A lone acidic residue, an aspartate, lay among the strand residues of this site, with arginines nearby and a helix alongside. The site belonged to an Lrp/AsnC family transcriptional regulator from a Candidatus Bathyarchaeota archaeon, and the binder was a nanobody. Every structure and every effect on binding described here was predicted by computation, not measured.

Target sequence: MFSMRIQETEKLNGDSSKNIILGINLLTAFVFIRVEMDAVSRVASQIMKIEGVEEAYEVTGDIDVIAKISARNMDDLTKIIFRIREIEGVQGTDTRIVLVSHLR

Starting nanobody: QVQLQESGGGLVQAGGSLKLSCTASGLTLSNYNMGWFRQIARKKREFVASIGAAGGFTNYLDSVKGRFIISRDDAKNTLYLQMNSLKPEDTAVYYCAAISPFEWDRRPEAYEYWGQGTQVTVSS

Structure prediction before any mutation:
Amino acid sequence: MFSMRIQETEKLNGDSSKNIILGINLLTAFVFIRVEMDAVSRVASQIMKIEGVEEAYEVTGDIDVIAKISARNMDDLTKIIFRIREIEGVQGTDTRIVLVSHLR
Amino acid sequence: QVQLQESGGGLVQAGGSLKLSCTASGLTLSNYNMGWFRQIARKKREFVASIGAAGGFTNYLDSVKGRFIISRDDAKNTLYLQMNSLKPEDTAVYYCAAISPFEWDRRPEAYEYWGQGTQVTVSS
Repeated sequence: MFSMRIQETEKLNGDSSKNIILGINLLTAFVFIRVEMDAVSRVASQIMKIEGVEEAYEVTGDIDVIAKISARNMDDLTKIIFRIREIEGVQGTDTRIVLVSHLR
Repeated sequence: QVQLQESGGGLVQAGGSLKLSCTASGLTLSNYNMGWFRQIARKKREFVASIGAAGGFTNYLDSVKGRFIISRDDAKNTLYLQMNSLKPEDTAVYYCAAISPFEWDRRPEAYEYWGQGTQVTVSS
């Protein structure tokens, strides 16, 4: 006798709770951030204080900071993005939501 | 063909109010982040306000905060700007503009679609 497969029940229900039980299933996004002159390091520091921000990088070019963020769902991801936008000195954000990861 | 059309501008005395509308055709407003910009003669377009595609995240130029209210009615495919306590400094041509729902930017250069503008004149 074999136990009913978790996968069969979760497929029928579209149940994301199987992903939570088996491991962390997080949405990931990269936020490209423009910052007013002379505020880049302060803004990057403040971004790192936001829960759900994994990494922030000061970069060259037309954008100033790239932040890697993660959240359990789109609502929480959006809240992180909004907190970034509210930081004094942030002039623009462009969000790229990760569809598929190719990791080593 | 995408068109954004502003209306509701006009002449008003200082302290007065106006409500601007921006009606879209050829695009579904609910799929865009939207902004209002203004242009005073011989200056670059200045960010005034923005609102996210789901009505989330509103942002305002500091000098209009508390006086202007951006809103959207996606069923009517229309963006609004309620302007209260108007000052002579608010005199400008006002433009609505649309940007990707994944972007927000205070720079006019980031916006893809633009209206033709509506004149707001605030007399002393």

Numbering ran sequentially along each chain and followed no antibody scheme. The nanobody's CDR3 lay along the target's Q91 to T95 strand and reached R34, while CDR2 met the helix bearing F82 and R85. Each round made replacements in the incumbent, the best design up to that point.

## Round 1: N33D/W104S/R106Q

In CDR1, N33 grazed target R85. In CDR3, W104 rested against target R85, V90, Q91 and G92 and formed a backbone hydrogen bond with T93, while R106 held target Q91 through both backbone and packing.

Predicted binding showed a large loss relative to the incumbent. The variant could not be placed reliably. Removing the broad tryptophan ring was a plausible cause, but the three effects could not be separated.

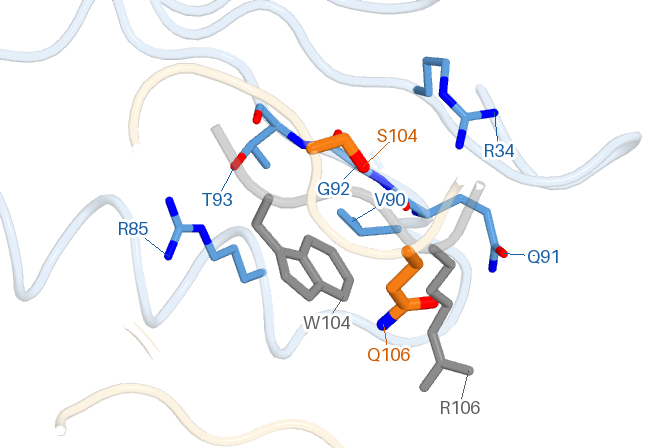
W104S and R106Q laid onto the earlier pose near target R34, R85 and V90 to T93, with old side chains gray, new ones orange and target residues blue. Dashes in these pictures mark polar contacts in a single prediction; the text goes by what most predictions agree on, which may be fewer bonds.

## Round 2: F57L/D105L/R106G

F57 in CDR2 lay against target F82 and R85. D105 in CDR3 formed a salt bridge with target R34 and touched G92, and R106 held target Q91.

Set against the incumbent, the variant was computed to be far inferior. No dependable pose emerged. An aromatic ring, a charge pair and a long side chain had gone together, and any of them might have mattered.

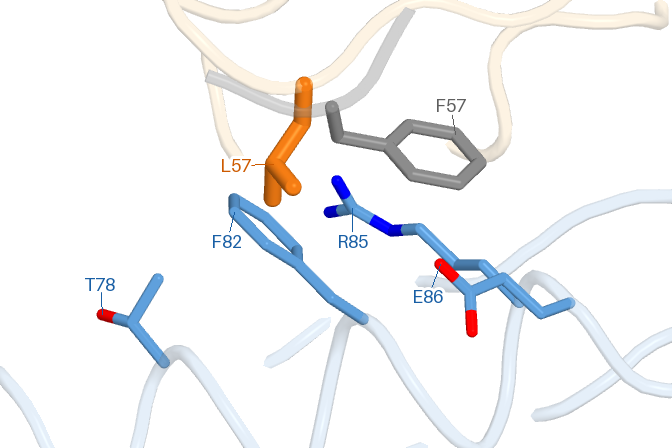
F57L laid onto the earlier pose, with target T78, F82, R85 and E86.

## Round 3: W104H

This replacement altered only the tryptophan that spanned target R85 and V90 to G92.

The variant was predicted to bind far less avidly than the incumbent, and its position became uncertain. Histidine is aromatic but smaller and more polar, so it probably could not cover the surface between helix and strand.

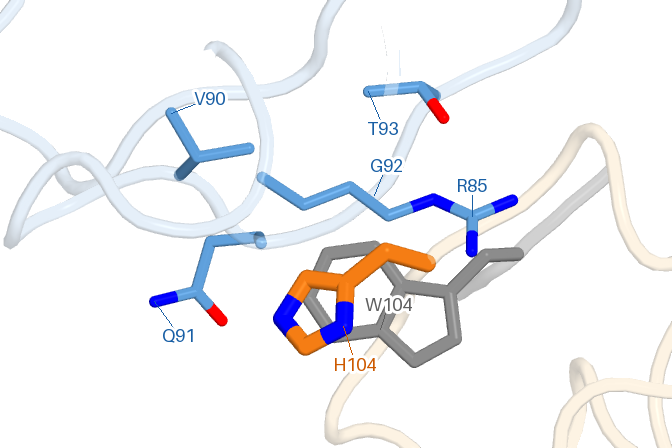
W104H, with target R85 and V90 to T93.

## Round 4: F57L/D105S/R107K

F57 contacted the target helix and D105 paired with target R34. R107 in CDR3 also leaned on R34, despite their like charges.

The variant was modelled as a much worse binder than the incumbent, with no trustworthy pose. Lysine kept the positive charge near R34 while serine removed the compensating negative one, which may have added to any cost of the leucine.

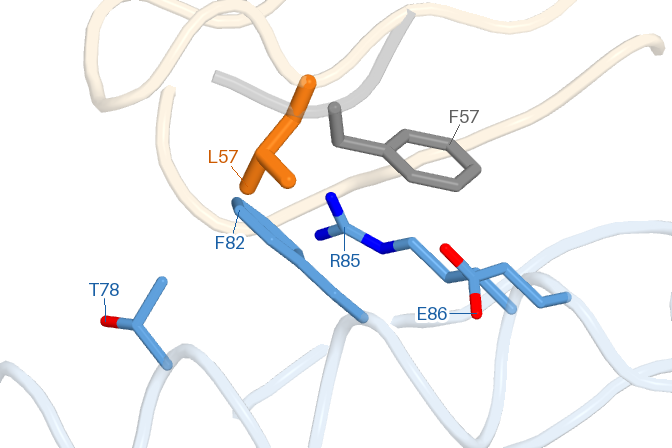
F57L laid onto the earlier pose, beside target T78, F82, R85 and E86.

## Round 5: F57Y/W104S/D105V

Here F57 and W104 were the two rings against target R85, and D105 was the partner of target R34.

The computed result was a large loss relative to the incumbent, again without a settled pose. Tyrosine preserved one ring, but the tryptophan's packing and the salt bridge were both beyond the reach of serine and valine, a likely explanation.

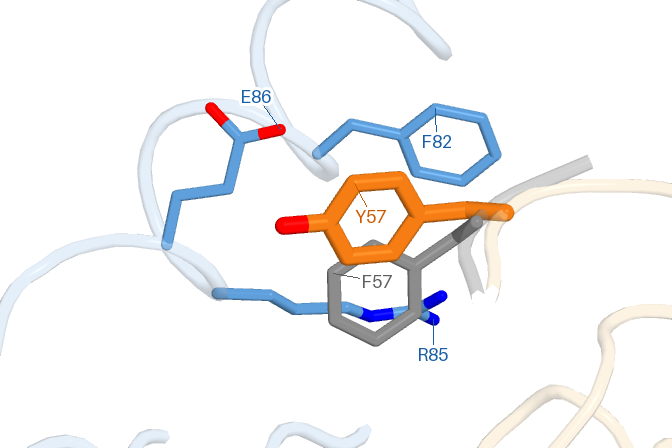
F57Y laid onto the earlier pose, with target F82, R85 and E86.

## Round 6: G56S/F57Y/S100N

G56 in CDR2 just brushed target F82, beside the contacts of F57 with F82 and R85. S100 in CDR3 had no lasting contact.

Compared with the incumbent, predicted binding was inferior. S56 now met target F82, Y57 kept both helix contacts and N100 engaged nothing, but the binder's R106 stopped packing against target Q91. That loss may have contributed, though it could not be traced to one replacement.

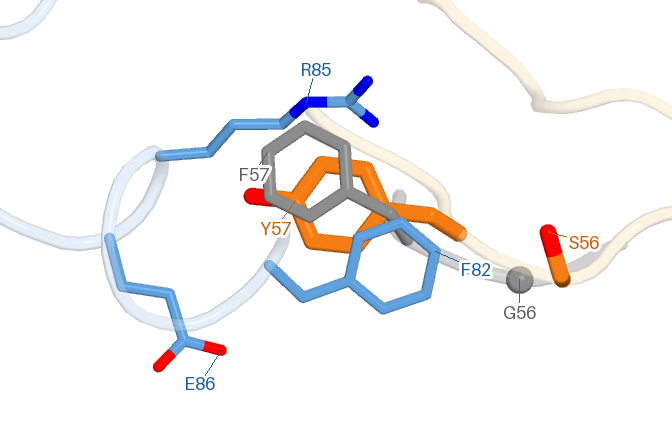
F57Y and G56S, with target F82, R85 and E86.

## Round 7: F102N/E103R/D105E

In CDR3, F102 touched target I97 and formed a backbone hydrogen bond with T95. E103 pressed against target D94, acid against acid, and D105 paired with target R34.

The variant was expected to bind more avidly than the incumbent, and took its place. N102 gave up I97 but kept the backbone bond, adding hydrogen bonds to target D94 and the T95 backbone. R103 formed a salt bridge with D94, and E105 kept the bridge to R34 while leaving G92. Turning repulsion into attraction probably helped, although the gain belonged to the set.

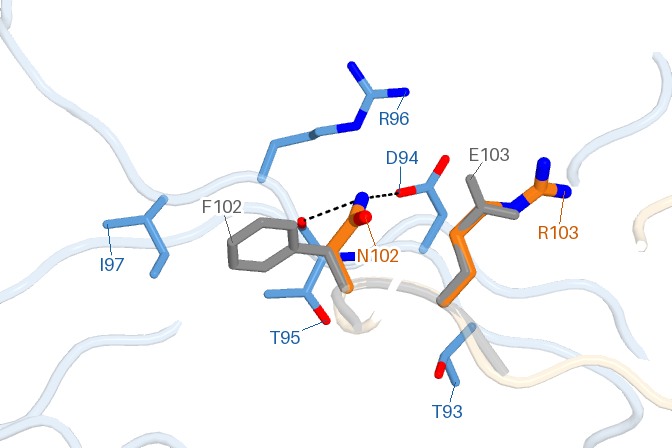
F102N and E103R, with target T93 to I97.

## Round 8: F57L

The phenylalanine against target F82 and R85 was now replaced alone.

The variant was a worse predicted binder than the new incumbent. L57 still reached F82 but no longer R85. A flat ring can lie against both an aromatic neighbor and an arginine, and branched leucine apparently did this less well.

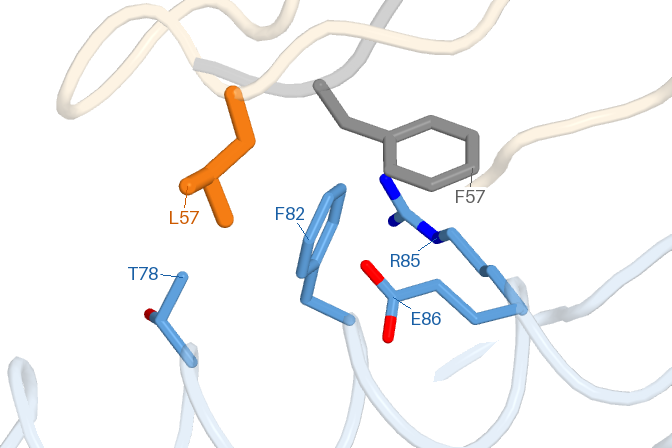
F57L among target T78, F82, R85 and E86.

## Round 9: R103S

R103 lay against target D94 and formed a salt bridge with it.

Modelled binding showed a loss relative to the incumbent. S103 made a hydrogen bond to D94, but the packing and charge pair were gone. This suggested that a long, positive side chain served the aspartate better than a short, neutral donor.

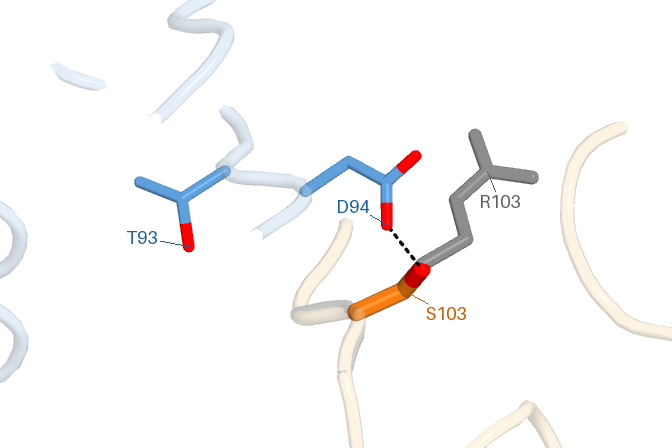
R103S, with target T93 and D94.

## Round 10: R106F

R106 packed against target Q91, and their backbones shared a hydrogen bond.

Against the incumbent, computed binding was far inferior. F106 hardly reached Q91 and the backbone bond disappeared, although the binder's E105 gained contact with target G92. A rigid, nonpolar ring seemed ill suited to this polar end of the strand.

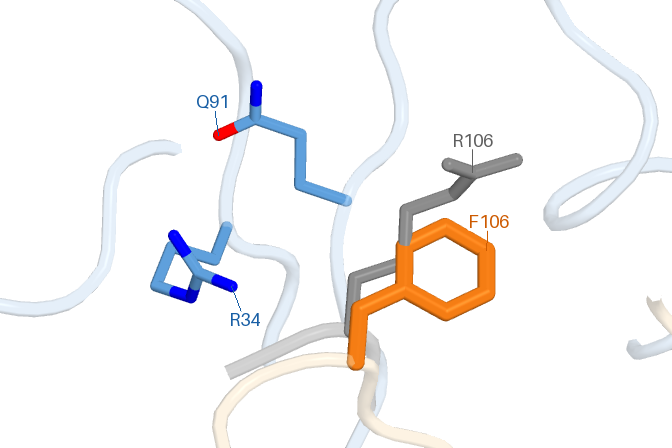
R106F, with target R34 and Q91.

## Round 11: N33A

In the incumbent, N33 of CDR1 made no persistent contact with the target.

The variant was predicted to bind more avidly and became the incumbent. A33 made no persistent contact either, so the contacts did not explain the gain. A smaller side chain may have let the neighboring loops settle more favorably.

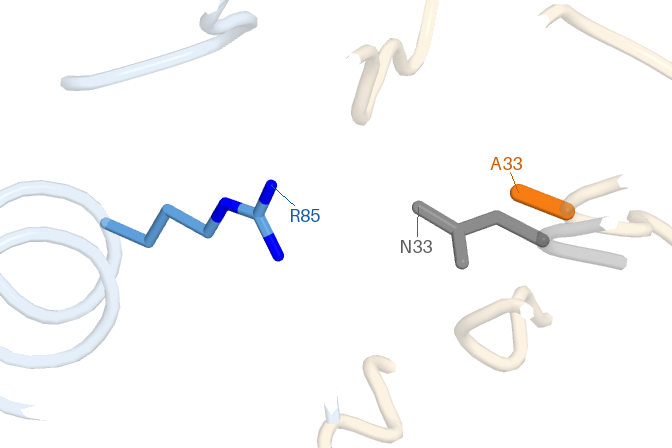
N33A, with target R85.

## Round 12: G56I/F57D/W104E

G56 skimmed target F82, F57 lay on F82 and R85, and W104 covered R85 and V90 to G92.

The variant was computed to be a much worse binder than the incumbent, and no reliable pose was found. Two acids might have complemented target R85, but apparently could not compensate for two lost rings. The added bulk at 56 was not tested separately.

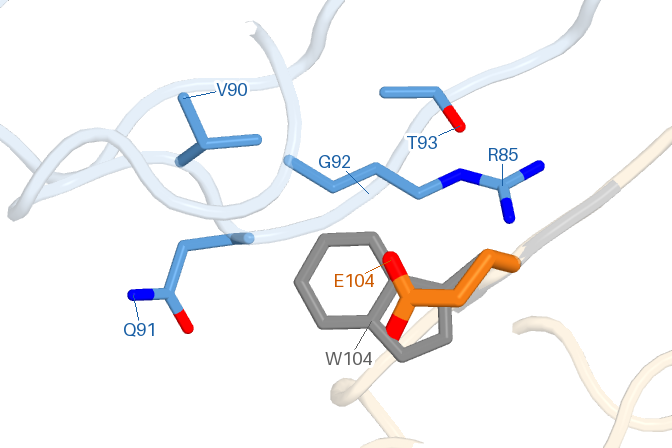
W104E, with target R85 and V90 to T93.

## Round 13: P101V

P101 in CDR3 had no regular contact with the target.

The predicted result was parity with the incumbent, which was retained. V101 likewise stayed clear of the target, suggesting that the loop did not strictly need proline here.

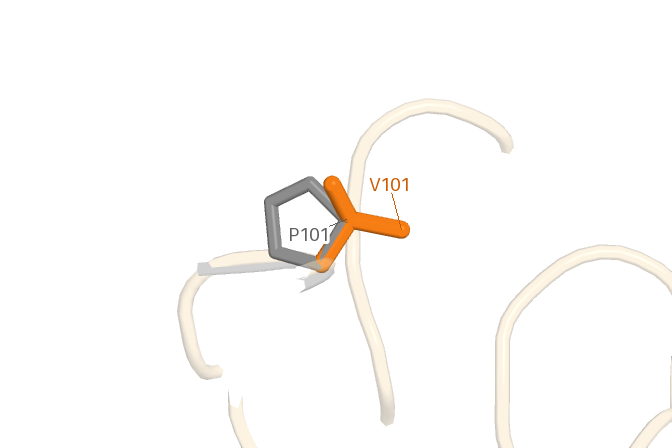
P101V, with no target residue close enough to be drawn.

## Round 14: F57L/P101K/R103D

F57 rested on target F82 and R85, P101 stood clear, and R103 paired with target D94.

Set beside the incumbent, the variant was far inferior in predicted binding. The pose shifted, bringing L57 against target I81, F82 and R85, and K101 against D94. D103 hydrogen-bonded to target T93 and T95 but put a negative charge beside D94. The binder's N102 lost its backbone pairing with T95 and bonded differently to D94, while its T58 and R107 gained contacts with target R85 and Q91. The new contacts probably could not offset the repulsion and disturbed strand pairing.

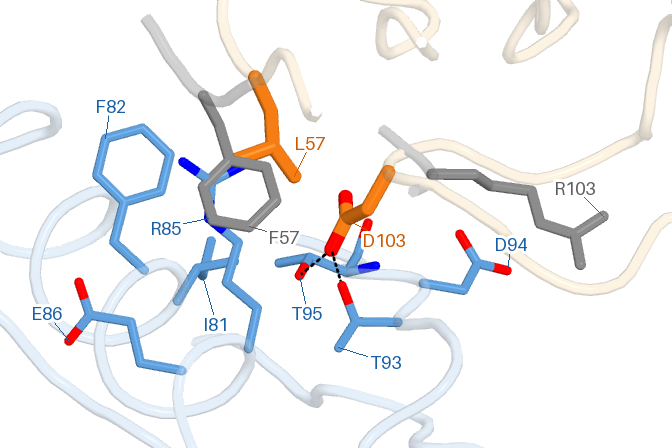
R103D and F57L, with target I81, F82, R85, E86 and T93 to T95.

## Round 15: R106W

The arginine that held target Q91 by backbone and packing was replaced again.

The variant was expected to bind far less avidly than the incumbent. W106 preserved both interactions, so the contacts left the loss unexplained. Together with R106F, this suggested a preference for arginine's flexibility or charge over an aromatic ring.

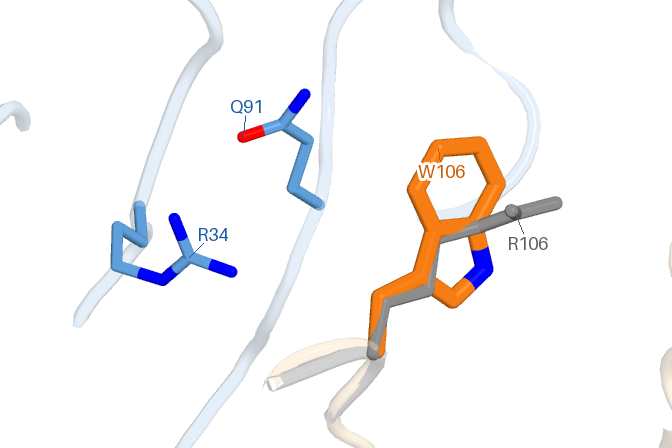
R106W, with target R34 and Q91.

## Round 16: E105R

E105 formed the salt bridge with target R34.

The variant was a much worse modelled binder than the incumbent and could not be positioned with confidence. Reversing the charge removed the bridge and presumably crowded positive charges together, since the binder's R107 already lay beside R34.

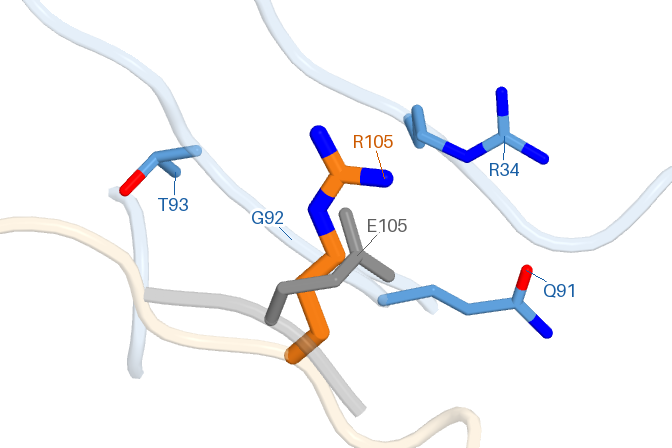
E105R, with target R34 and Q91 to T93.

## The final design

The best design came from round 11 and carried N33A/F102N/E103R/D105E. It was predicted to bind better than the starting nanobody, through a confidently modelled interface.

Final nanobody: QVQLQESGGGLVQAGGSLKLSCTASGLTLSNYAMGWFRQIARKKREFVASIGAAGGFTNYLDSVKGRFIISRDDAKNTLYLQMNSLKPEDTAVYYCAAISPNRWERRPEAYEYWGQGTQVTVSS

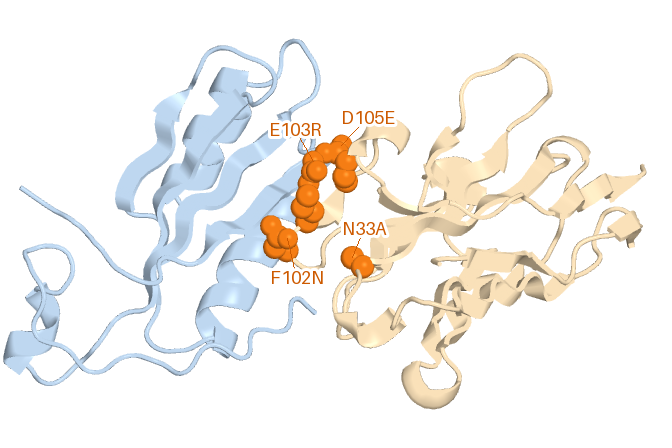
The final complex, with the target pale blue, the binder pale orange and side chains that differ from the start as orange spheres.

The predictions favored a CDR3 whose backbone paired with target Q91, T93 and T95 through binder positions 106, 104 and 102. Around that pairing they favored tryptophan at 104 between helix and strand, phenylalanine at 57 against target F82 and R85, and arginine at 106 beside target Q91. The preferred charges were complementary, with arginine at 103 for target D94 and an acid at 105 for target R34. Asparagine at 102 supplied further hydrogen bonds, though its benefit was never isolated. Away from the steady contacts, alanine was preferred to asparagine at 33, and 101 tolerated valine.

The predictions disfavored smaller side chains at 104, leucine at 57, serine or an acid at 103, a positive charge at 105 and aromatic rings at 106.